A minibinder against a Planctomycetota amidohydrolase

Our starting design is a 63-residue minibinder that lays its third and fourth helices against a largely helical surface of an amidohydrolase from Planctomycetota. Every structure here comes from a model, and every effect on binding is predicted from those structures, not measured.

The target, possibly one domain of the enzyme: MVEANDVERRITEELAHAWMVRTFVKHSPEAEDFPELMQVVRTIFDCSRAIEAREGNPEAMVAMLKKKLSKLRRAAEQFREDAPKASTHTNFVQAVISLDACIASLGRLAEVEIANLADSMGSADATPS

The starting binder: NEYFDKLYKSSSPEVRKLLLEAKEKAKERGELSKFLAFIEKFSTDSKNNSEFLAEILKAFIND

This is the structural model for those sequences.
Amino acid sequence: MVEANDVERRITEELAHAWMVRTFVKHSPEAEDFPELMQVVRTIFDCSRAIEAREGNPEAMVAMLKKKLSKLRRAAEQFREDAPKASTHTNFVQAVISLDACIASLGRLAEVEIANLADSMGSADATPS
Amino acid sequence: NEYFDKLYKSSSPEVRKLLLEAKEKAKERGELSKFLAFIEKFSTDSKNNSEFLAEILKAFIND
Repeated sequence: MVEANDVERRITEELAHAWMVRTFVKHSPEAEDFPELMQVVRTIFDCSRAIEAREGNPEAMVAMLKKKLSKLRRAAEQFREDAPKASTHTNFVQAVISLDACIASLGRLAEVEIANLADSMGSADATPS
Repeated sequence: NEYFDKLYKSSSPEVRKLLLEAKEKAKERGELSKFLAFIEKFSTDSKNNSEFLAEILKAFIND
């Protein structure tokens, strides 16, 4: 059981890391020569914007994360396949590892039960013993 | 920020300049909290690659 503000913070942190990886790919010379890399760039942008639009509402943020998670996973899979074709540089190996870790963490966060609102509502004696 | 300061002090002059520029860009964009969250995770993960960091920071500054 994880508190509502903690879940929102963790989702935001993972999206921040994915965003920084996206920014690296977007501005890389490899993306000019291998434009398929722009698929992950666009997907992270669109999904991050949708999820972050629910800032301040942790339940809505988790719901949007669940809705976008399959797209994020497919983008990470595609990037894992495309990155070694576009570059042998260790920076791209690290970008794949970083994005995979971010998406795995977001997947776990999508399954977290939010306890904080339940605790607040529970203080109203919803269940007399 | 403790993690920013530690990463800054351990960085080359080039990377130090990039860290300062990226931090200022993050402030201007209202993204300082996101930037510092990235710095904290980068500095505590043992995948220390200053070249990767430099390229991320350059891209972020120009985004």

On the binder's third helix, Lys34 rests on target Ala16 and forms a salt bridge with Glu52. Binder Ala37, Phe38 and Lys41 gather around target His17, with Phe38 also reaching Met20 and Lys41 pairing with Glu14. From a loop, binder Asn49 hydrogen-bonds to target Gln94. The fourth helix sets Phe52, Glu55, Ile56, Ala59 and Phe60 on a patch around target Met20 and Phe24, and Asp63 finishes the chain beside target Arg22 and Lys26. We compare each mutant with the running best, initially this design, and carry swaps forward only when they improve on it.

We begin with phenylalanine 52 to leucine and aspartate 63 to leucine. The ring lies against target Phe24, Asn91, Gln94 and Ala95, while the aspartate pairs with Arg22 and Lys26, touches Thr23 and hydrogen-bonds to His27. Predicted binding with these swaps worsens sharply. The model cannot place the mutant reliably, and either the lost ring or the lost charge could be responsible.

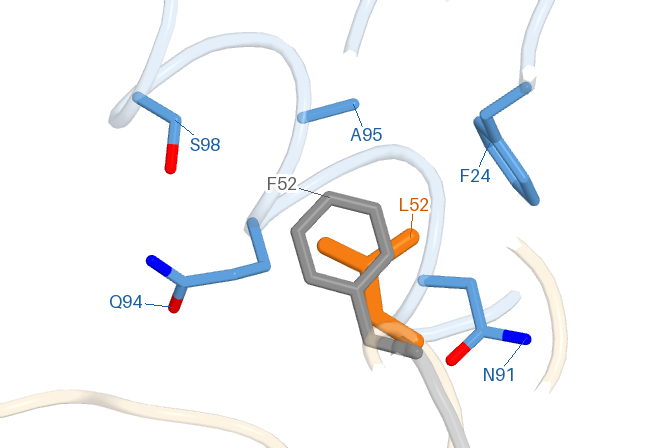
Phenylalanine 52 to leucine, with the old side chain gray, the new one orange, and target Phe24, Asn91, Gln94, Ala95 and Ser98 blue. These views use one predicted model apiece and draw its polar contacts as dashes; only those that persist from model to model count as bonds in the text.

Consider phenylalanine 52 to valine alone, replacing that same ring beside target Phe24. Relative to the running best, predicted affinity is greatly lowered. Again there is no dependable structure, but a short, branched side chain probably cannot cover the surface that the ring does.

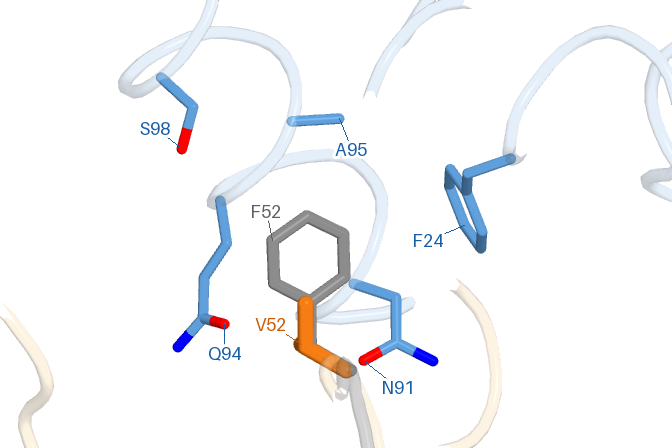
Phenylalanine 52 to valine, laid onto the earlier pose, near target Phe24, Asn91, Gln94 and Ala95.

Next comes alanine 59 to serine, where the methyl group meets target Thr23 and His27. This mutant is expected to bind on par with the running best. Serine sits against target Thr23 and Phe24, so another small residue seems tolerable, though we keep the alanine.

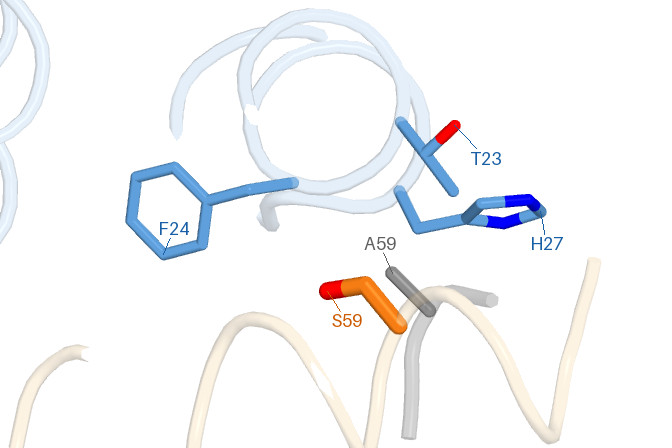
Alanine 59 to serine, with target Thr23, Phe24 and His27.

Now we pair alanine 37 to serine with isoleucine 56 to phenylalanine. The alanine makes a backbone hydrogen bond to target His17, and the isoleucine nestles against Met20 and Phe24. With both swaps in place, the binder is predicted to hold the target far more loosely. No clear bound arrangement emerges. The larger ring may crowd the interface, but the serine could also be to blame.

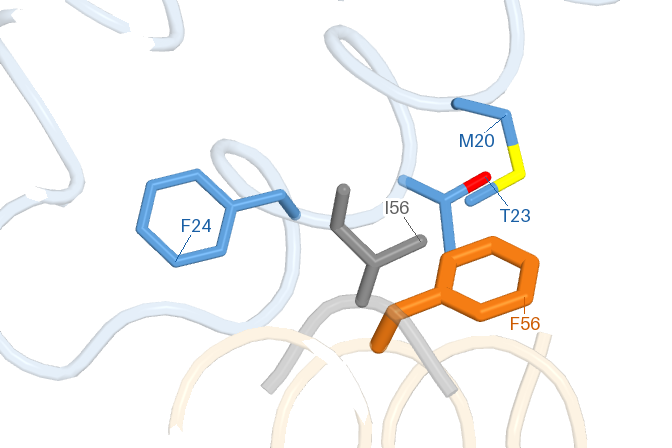
Isoleucine 56 to phenylalanine, with target Met20, Thr23 and Phe24.

Take lysine 41 to glutamine together with glutamate 55 to tryptophan. The lysine pairs with target Glu14 and lies along His17, and the binder's glutamate leans on target Phe24. Computed binding with this pair worsens. The mutant's placement is uncertain, leaving the lost salt bridge and the bulky indole both as plausible causes.

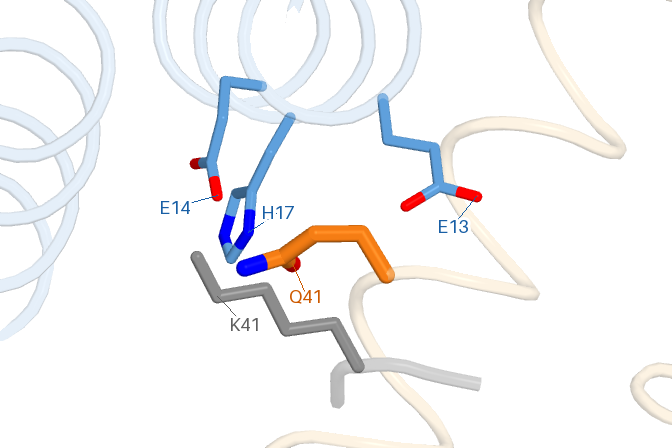
Lysine 41 to glutamine, with target Glu13, Glu14 and His17.

Consider phenylalanine 52 to leucine again, now with alanine 59 to glycine. The ring spans target Phe24, Asn91, Gln94 and Ala95, and the alanine meets Thr23 and His27. Predicted affinity falls below that of the running best. Leucine keeps target Phe24 and Asn91 but gives up Gln94 and Ala95, and glycine only grazes its neighbours, although binder Asn62 settles against target His27. Thinner packing at either swapped position could explain the loss.

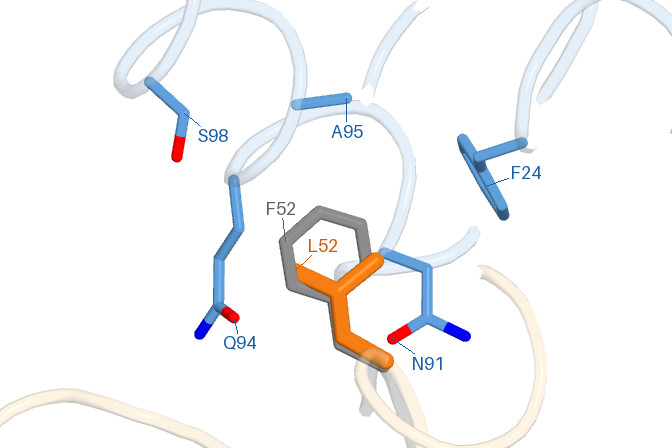
Phenylalanine 52 to leucine, with target Phe24, Asn91, Gln94 and Ala95.

We turn to lysine 34 to arginine, at the residue that touches target Ala16 and pairs with Glu52. This mutant is expected to bind more strongly than the running best. Arginine preserves both interactions and also lies against target Trp19. Its broad, flat guanidinium group probably suits an aromatic neighbour while still supplying the positive charge. We carry Arg34 forward.

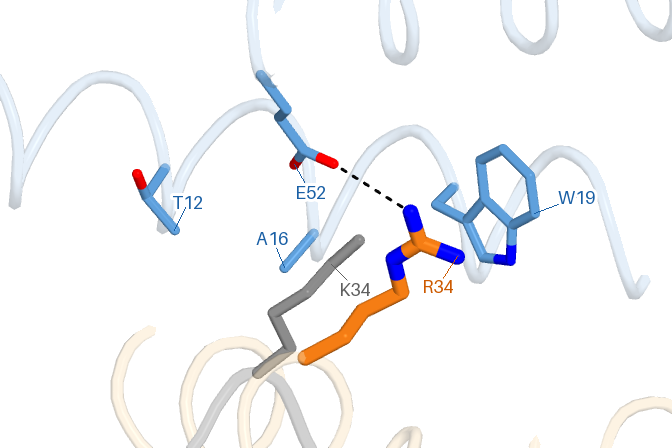
Lysine 34 to arginine, with target Ala16, Trp19 and Glu52.

The next mutant combines serine 33 to lysine, asparagine 48 to leucine and asparagine 62 to leucine. Of the old residues, Asn62 skims target His27 and the others have no lasting partner. With these swaps made, the binder is predicted to grip more tightly. Lys33 forms a salt bridge with target Glu55, while Leu48 brushes target His17, Gln94 and Ser98, and Leu62 hardly reaches His27. The new charge pair is an appealing explanation, but this mutant does not isolate it. All three swaps join the running best.

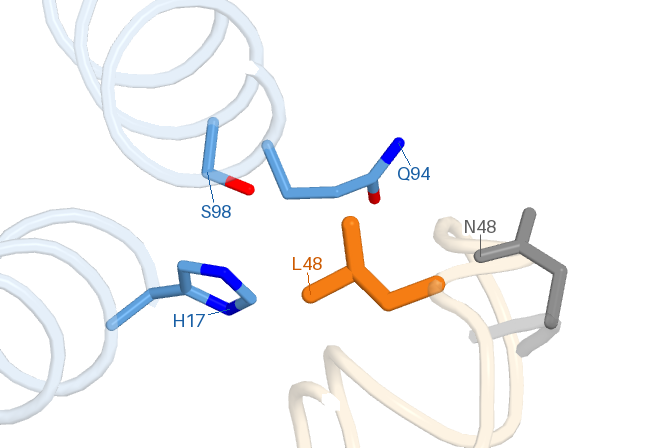
Asparagine 48 to leucine, with target His17, Gln94 and Ser98.

Now take lysine 33 to glutamate, at the residue paired with target Glu55. Predicted binding with this swap worsens. An acid now faces an acid, so attraction has presumably become repulsion, which supports a role for positive charge here.

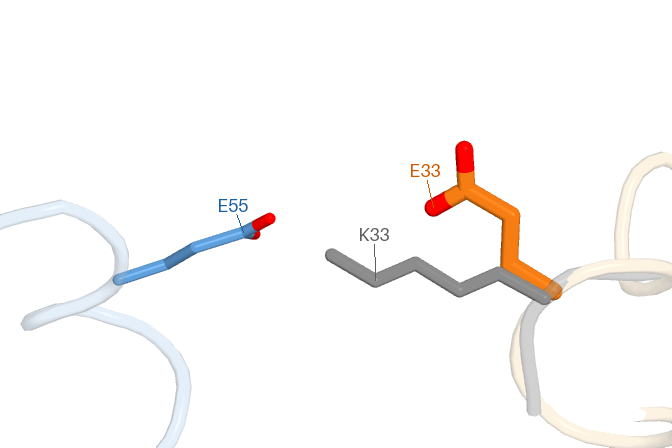
Lysine 33 to glutamate, with target Glu55.

Consider arginine 34 to alanine with asparagine 49 to aspartate. The arginine engages target Ala16, Trp19 and Glu52, while the asparagine by now only skims Gln94. Relative to the running best, computed affinity is greatly lowered. Alanine retains just a faint touch on target Ala16, and aspartate remains marginal at Gln94. Losing the arginine's packing and salt bridge probably matters, though the added acid may contribute.

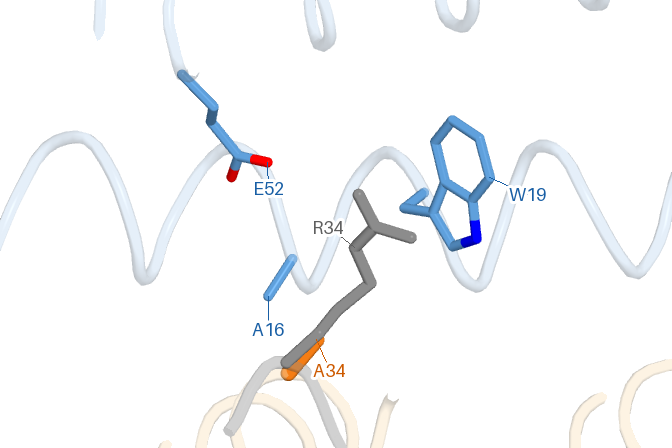
Arginine 34 to alanine, with target Ala16, Trp19 and Glu52.

Next are isoleucine 39 to valine and asparagine 49 to serine. The isoleucine has no regular contact with the target, and the asparagine has only its light touch on Gln94. This mutant is expected to bind more strongly than the running best. Valine also stays clear of the target, but serine hydrogen-bonds to Gln94 through both backbone and side chain, and binder Glu40 comes to rest on target Glu13. A shorter polar residue may let the loop fit more closely, although an indirect effect of valine remains possible. We keep both.

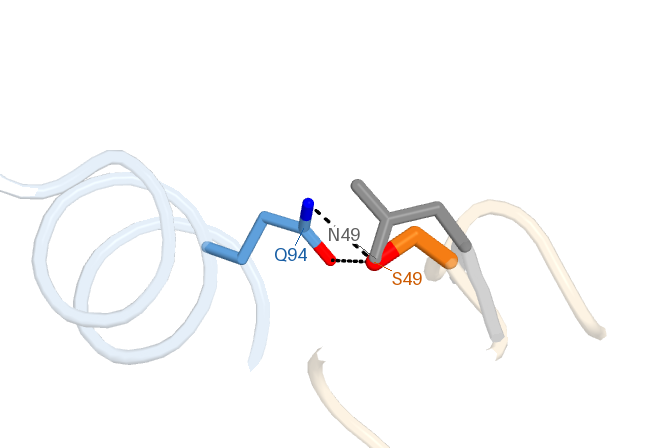
Asparagine 49 to serine, with target Gln94.

Here we combine arginine 34 to glutamate, phenylalanine 35 to asparagine and leucine 62 to glutamine. The arginine holds target Ala16, Trp19 and Glu52, while the other two lightly touch Met20 and His27, respectively. Once these swaps are made, the binder is predicted to bind much more loosely. Glu34 loses the salt bridge and scarcely meets target Trp19, Asn35 has no steady partner, and Gln62 stays peripheral. Binder Glu40 also loses a salt bridge to target Arg9, though Asp63 regains one to Arg22. Reversing the charge near target Glu52 is a likely contributor.

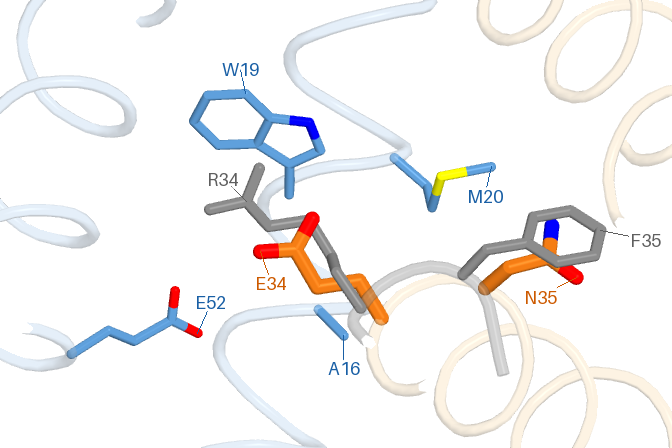
Arginine 34 to glutamate and phenylalanine 35 to asparagine, with target Ala16, Trp19, Met20 and Glu52.

Another combination is arginine 34 to lysine, alanine 37 to methionine and serine 49 to threonine. The arginine has those same partners, the alanine now rests on target Glu13, and the serine bonds to Gln94. Predicted binding with these swaps holds roughly level. Lysine keeps the arginine's partners, methionine stretches across target Arg9, Thr12 and Glu13, and threonine retains only the backbone hydrogen bond. Some packing by neighbouring binder residues disappears. Gains and losses may cancel, and the running best stands.

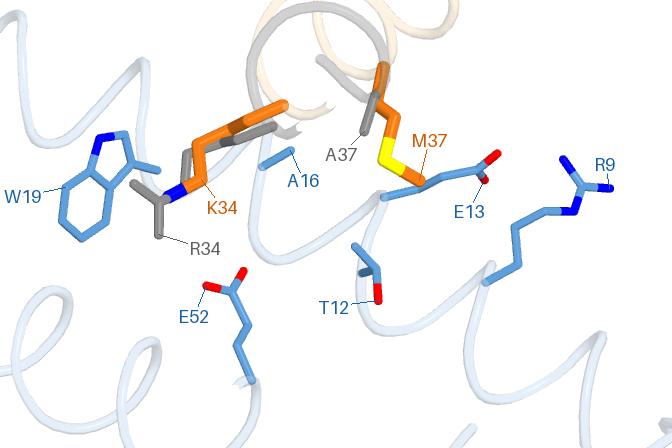
Arginine 34 to lysine and alanine 37 to methionine, with target Arg9, Thr12, Glu13, Ala16, Trp19 and Glu52.

Consider glutamate 40 to lysine, phenylalanine 52 to tyrosine and leucine 62 to asparagine. The glutamate pairs with target Arg9 while lying against the like-charged Glu13, the ring occupies its patch by Phe24, and the leucine grazes His27. Relative to the running best, predicted affinity is lowered. Lys40 pairs with target Glu13 but now has Arg9 as a like-charged neighbour. Tyrosine keeps the ring's contacts, and Asn62 remains marginal. With only modest packing shifts elsewhere, the contacts do not clearly explain the decline.

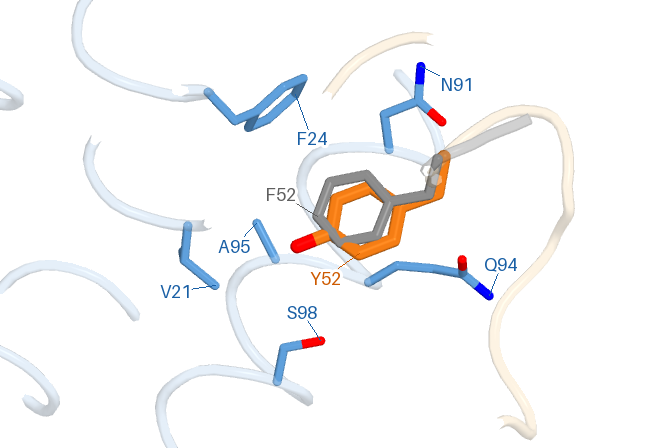
Phenylalanine 52 to tyrosine, with target Val21, Phe24, Asn91, Gln94 and Ala95.

We move to glutamate 40 to alanine with glutamate 51 to serine. The first sits by target Arg9 and Glu13, and the second just reaches His89 and Asn91. This mutant is expected to bind about as well as the running best, so neither swap stays. Alanine merely brushes target Glu13, as serine does Asn91. Removing Glu40 takes away an attraction and a repulsion together, which may explain why it seems dispensable.

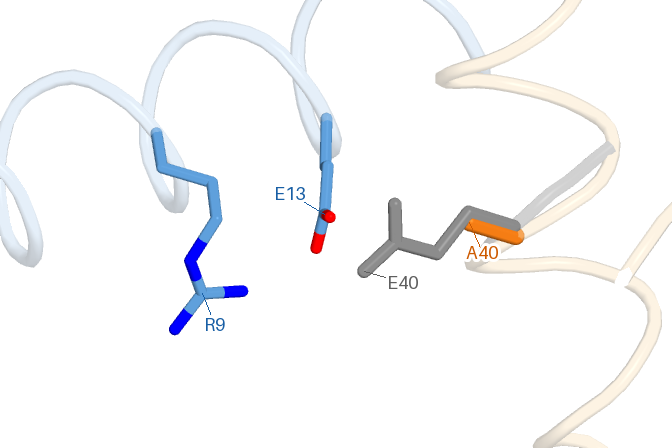
Glutamate 40 to alanine, with target Arg9 and Glu13.

Now we pair serine 49 to threonine with phenylalanine 52 to tyrosine. Both old residues meet target Gln94, and the ring also covers Phe24, Asn91 and Ala95. With this pair in place, the binder is predicted to bind far more loosely. Threonine keeps only the backbone hydrogen bond, and tyrosine loses target Phe24. Both tyrosine mutants fare poorly, suggesting that the extra hydroxyl is awkward here, though neither tests it alone.

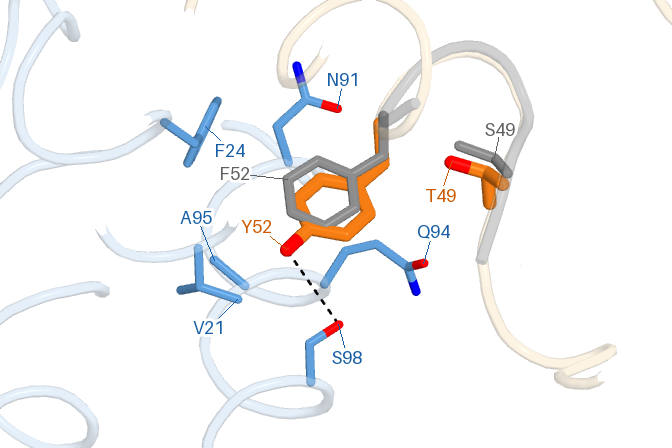
Phenylalanine 52 to tyrosine and serine 49 to threonine, with target Phe24, Asn91, Gln94 and Ala95.

Take glutamate 51 to serine by itself, at the fringe of target His89 and Asn91. Computed binding with this swap worsens. Serine keeps only a glancing contact with Asn91, and so small a change hardly explains the result. The comparison does hint that alanine at binder position 40 offset this cost earlier.

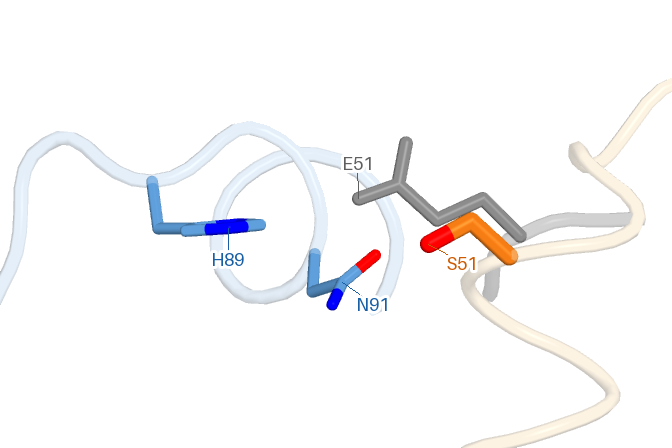
Glutamate 51 to serine, with target His89 and Asn91.

Consider threonine 44 to serine, at a third-helix position with no persistent target contact. Relative to the running best, predicted affinity is essentially unchanged. Serine finds no partner either, so the missing methyl group probably matters little, and we leave the threonine in place.

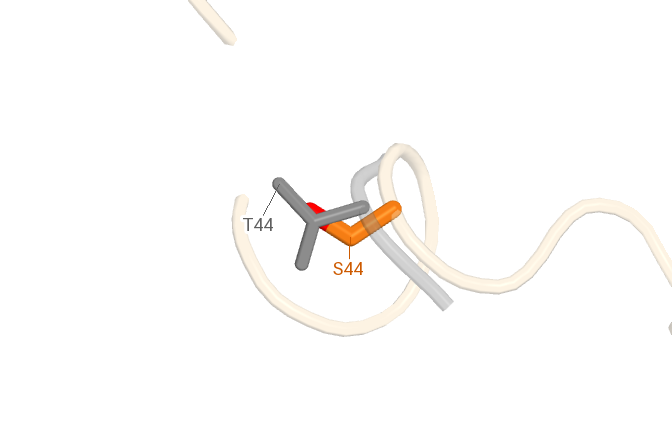
Threonine 44 to serine, with no target residue near enough to draw.

The best design overall therefore carries Lys33, Arg34, Val39, Leu48, Ser49 and Leu62. It is predicted to bind far better than the start, and its interface is modelled with confidence.

Its sequence is: NEYFDKLYKSSSPEVRKLLLEAKEKAKERGELKRFLAFVEKFSTDSKLSSEFLAEILKAFILD

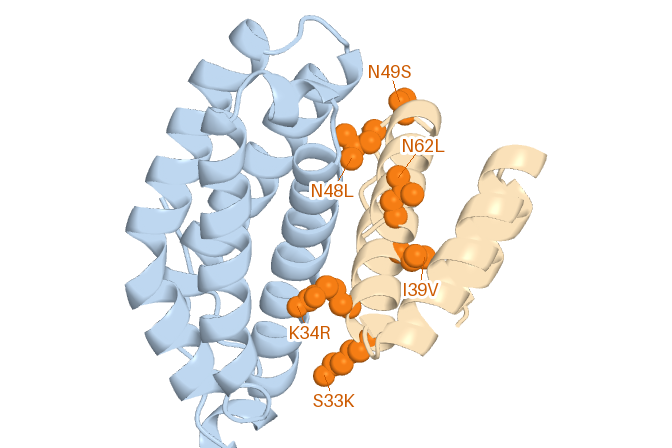
The final complex, with the target pale blue, the binder pale orange, and side chains that differ from the start as orange spheres.

So what does this target want? Along the binder's third helix, the predictions favor positive charges facing target acids: lysine at 33 for Glu55, arginine at 34 for Glu52 and the nearby Trp19, and, less certainly, lysine at 41 for Glu14. In the loop, they appear to favor a small hydrogen-bonding residue, serine at 49, against target Gln94.

For packing, they favor phenylalanine at binder position 52, spanning target Phe24, Asn91, Gln94 and Ala95. The best design also keeps Phe38, Ile56 and Phe60 around target Met20, a small residue at 59, and Asp63 beside target Lys26 and His27. The predictions argue against shrinking binder Phe52, putting an acid at 33, or trading Glu51 alone for serine. From combined swaps only, they also caution against tyrosine at 52, extra bulk at 56, and giving up the positive charge at 34 or the negative charge at 63.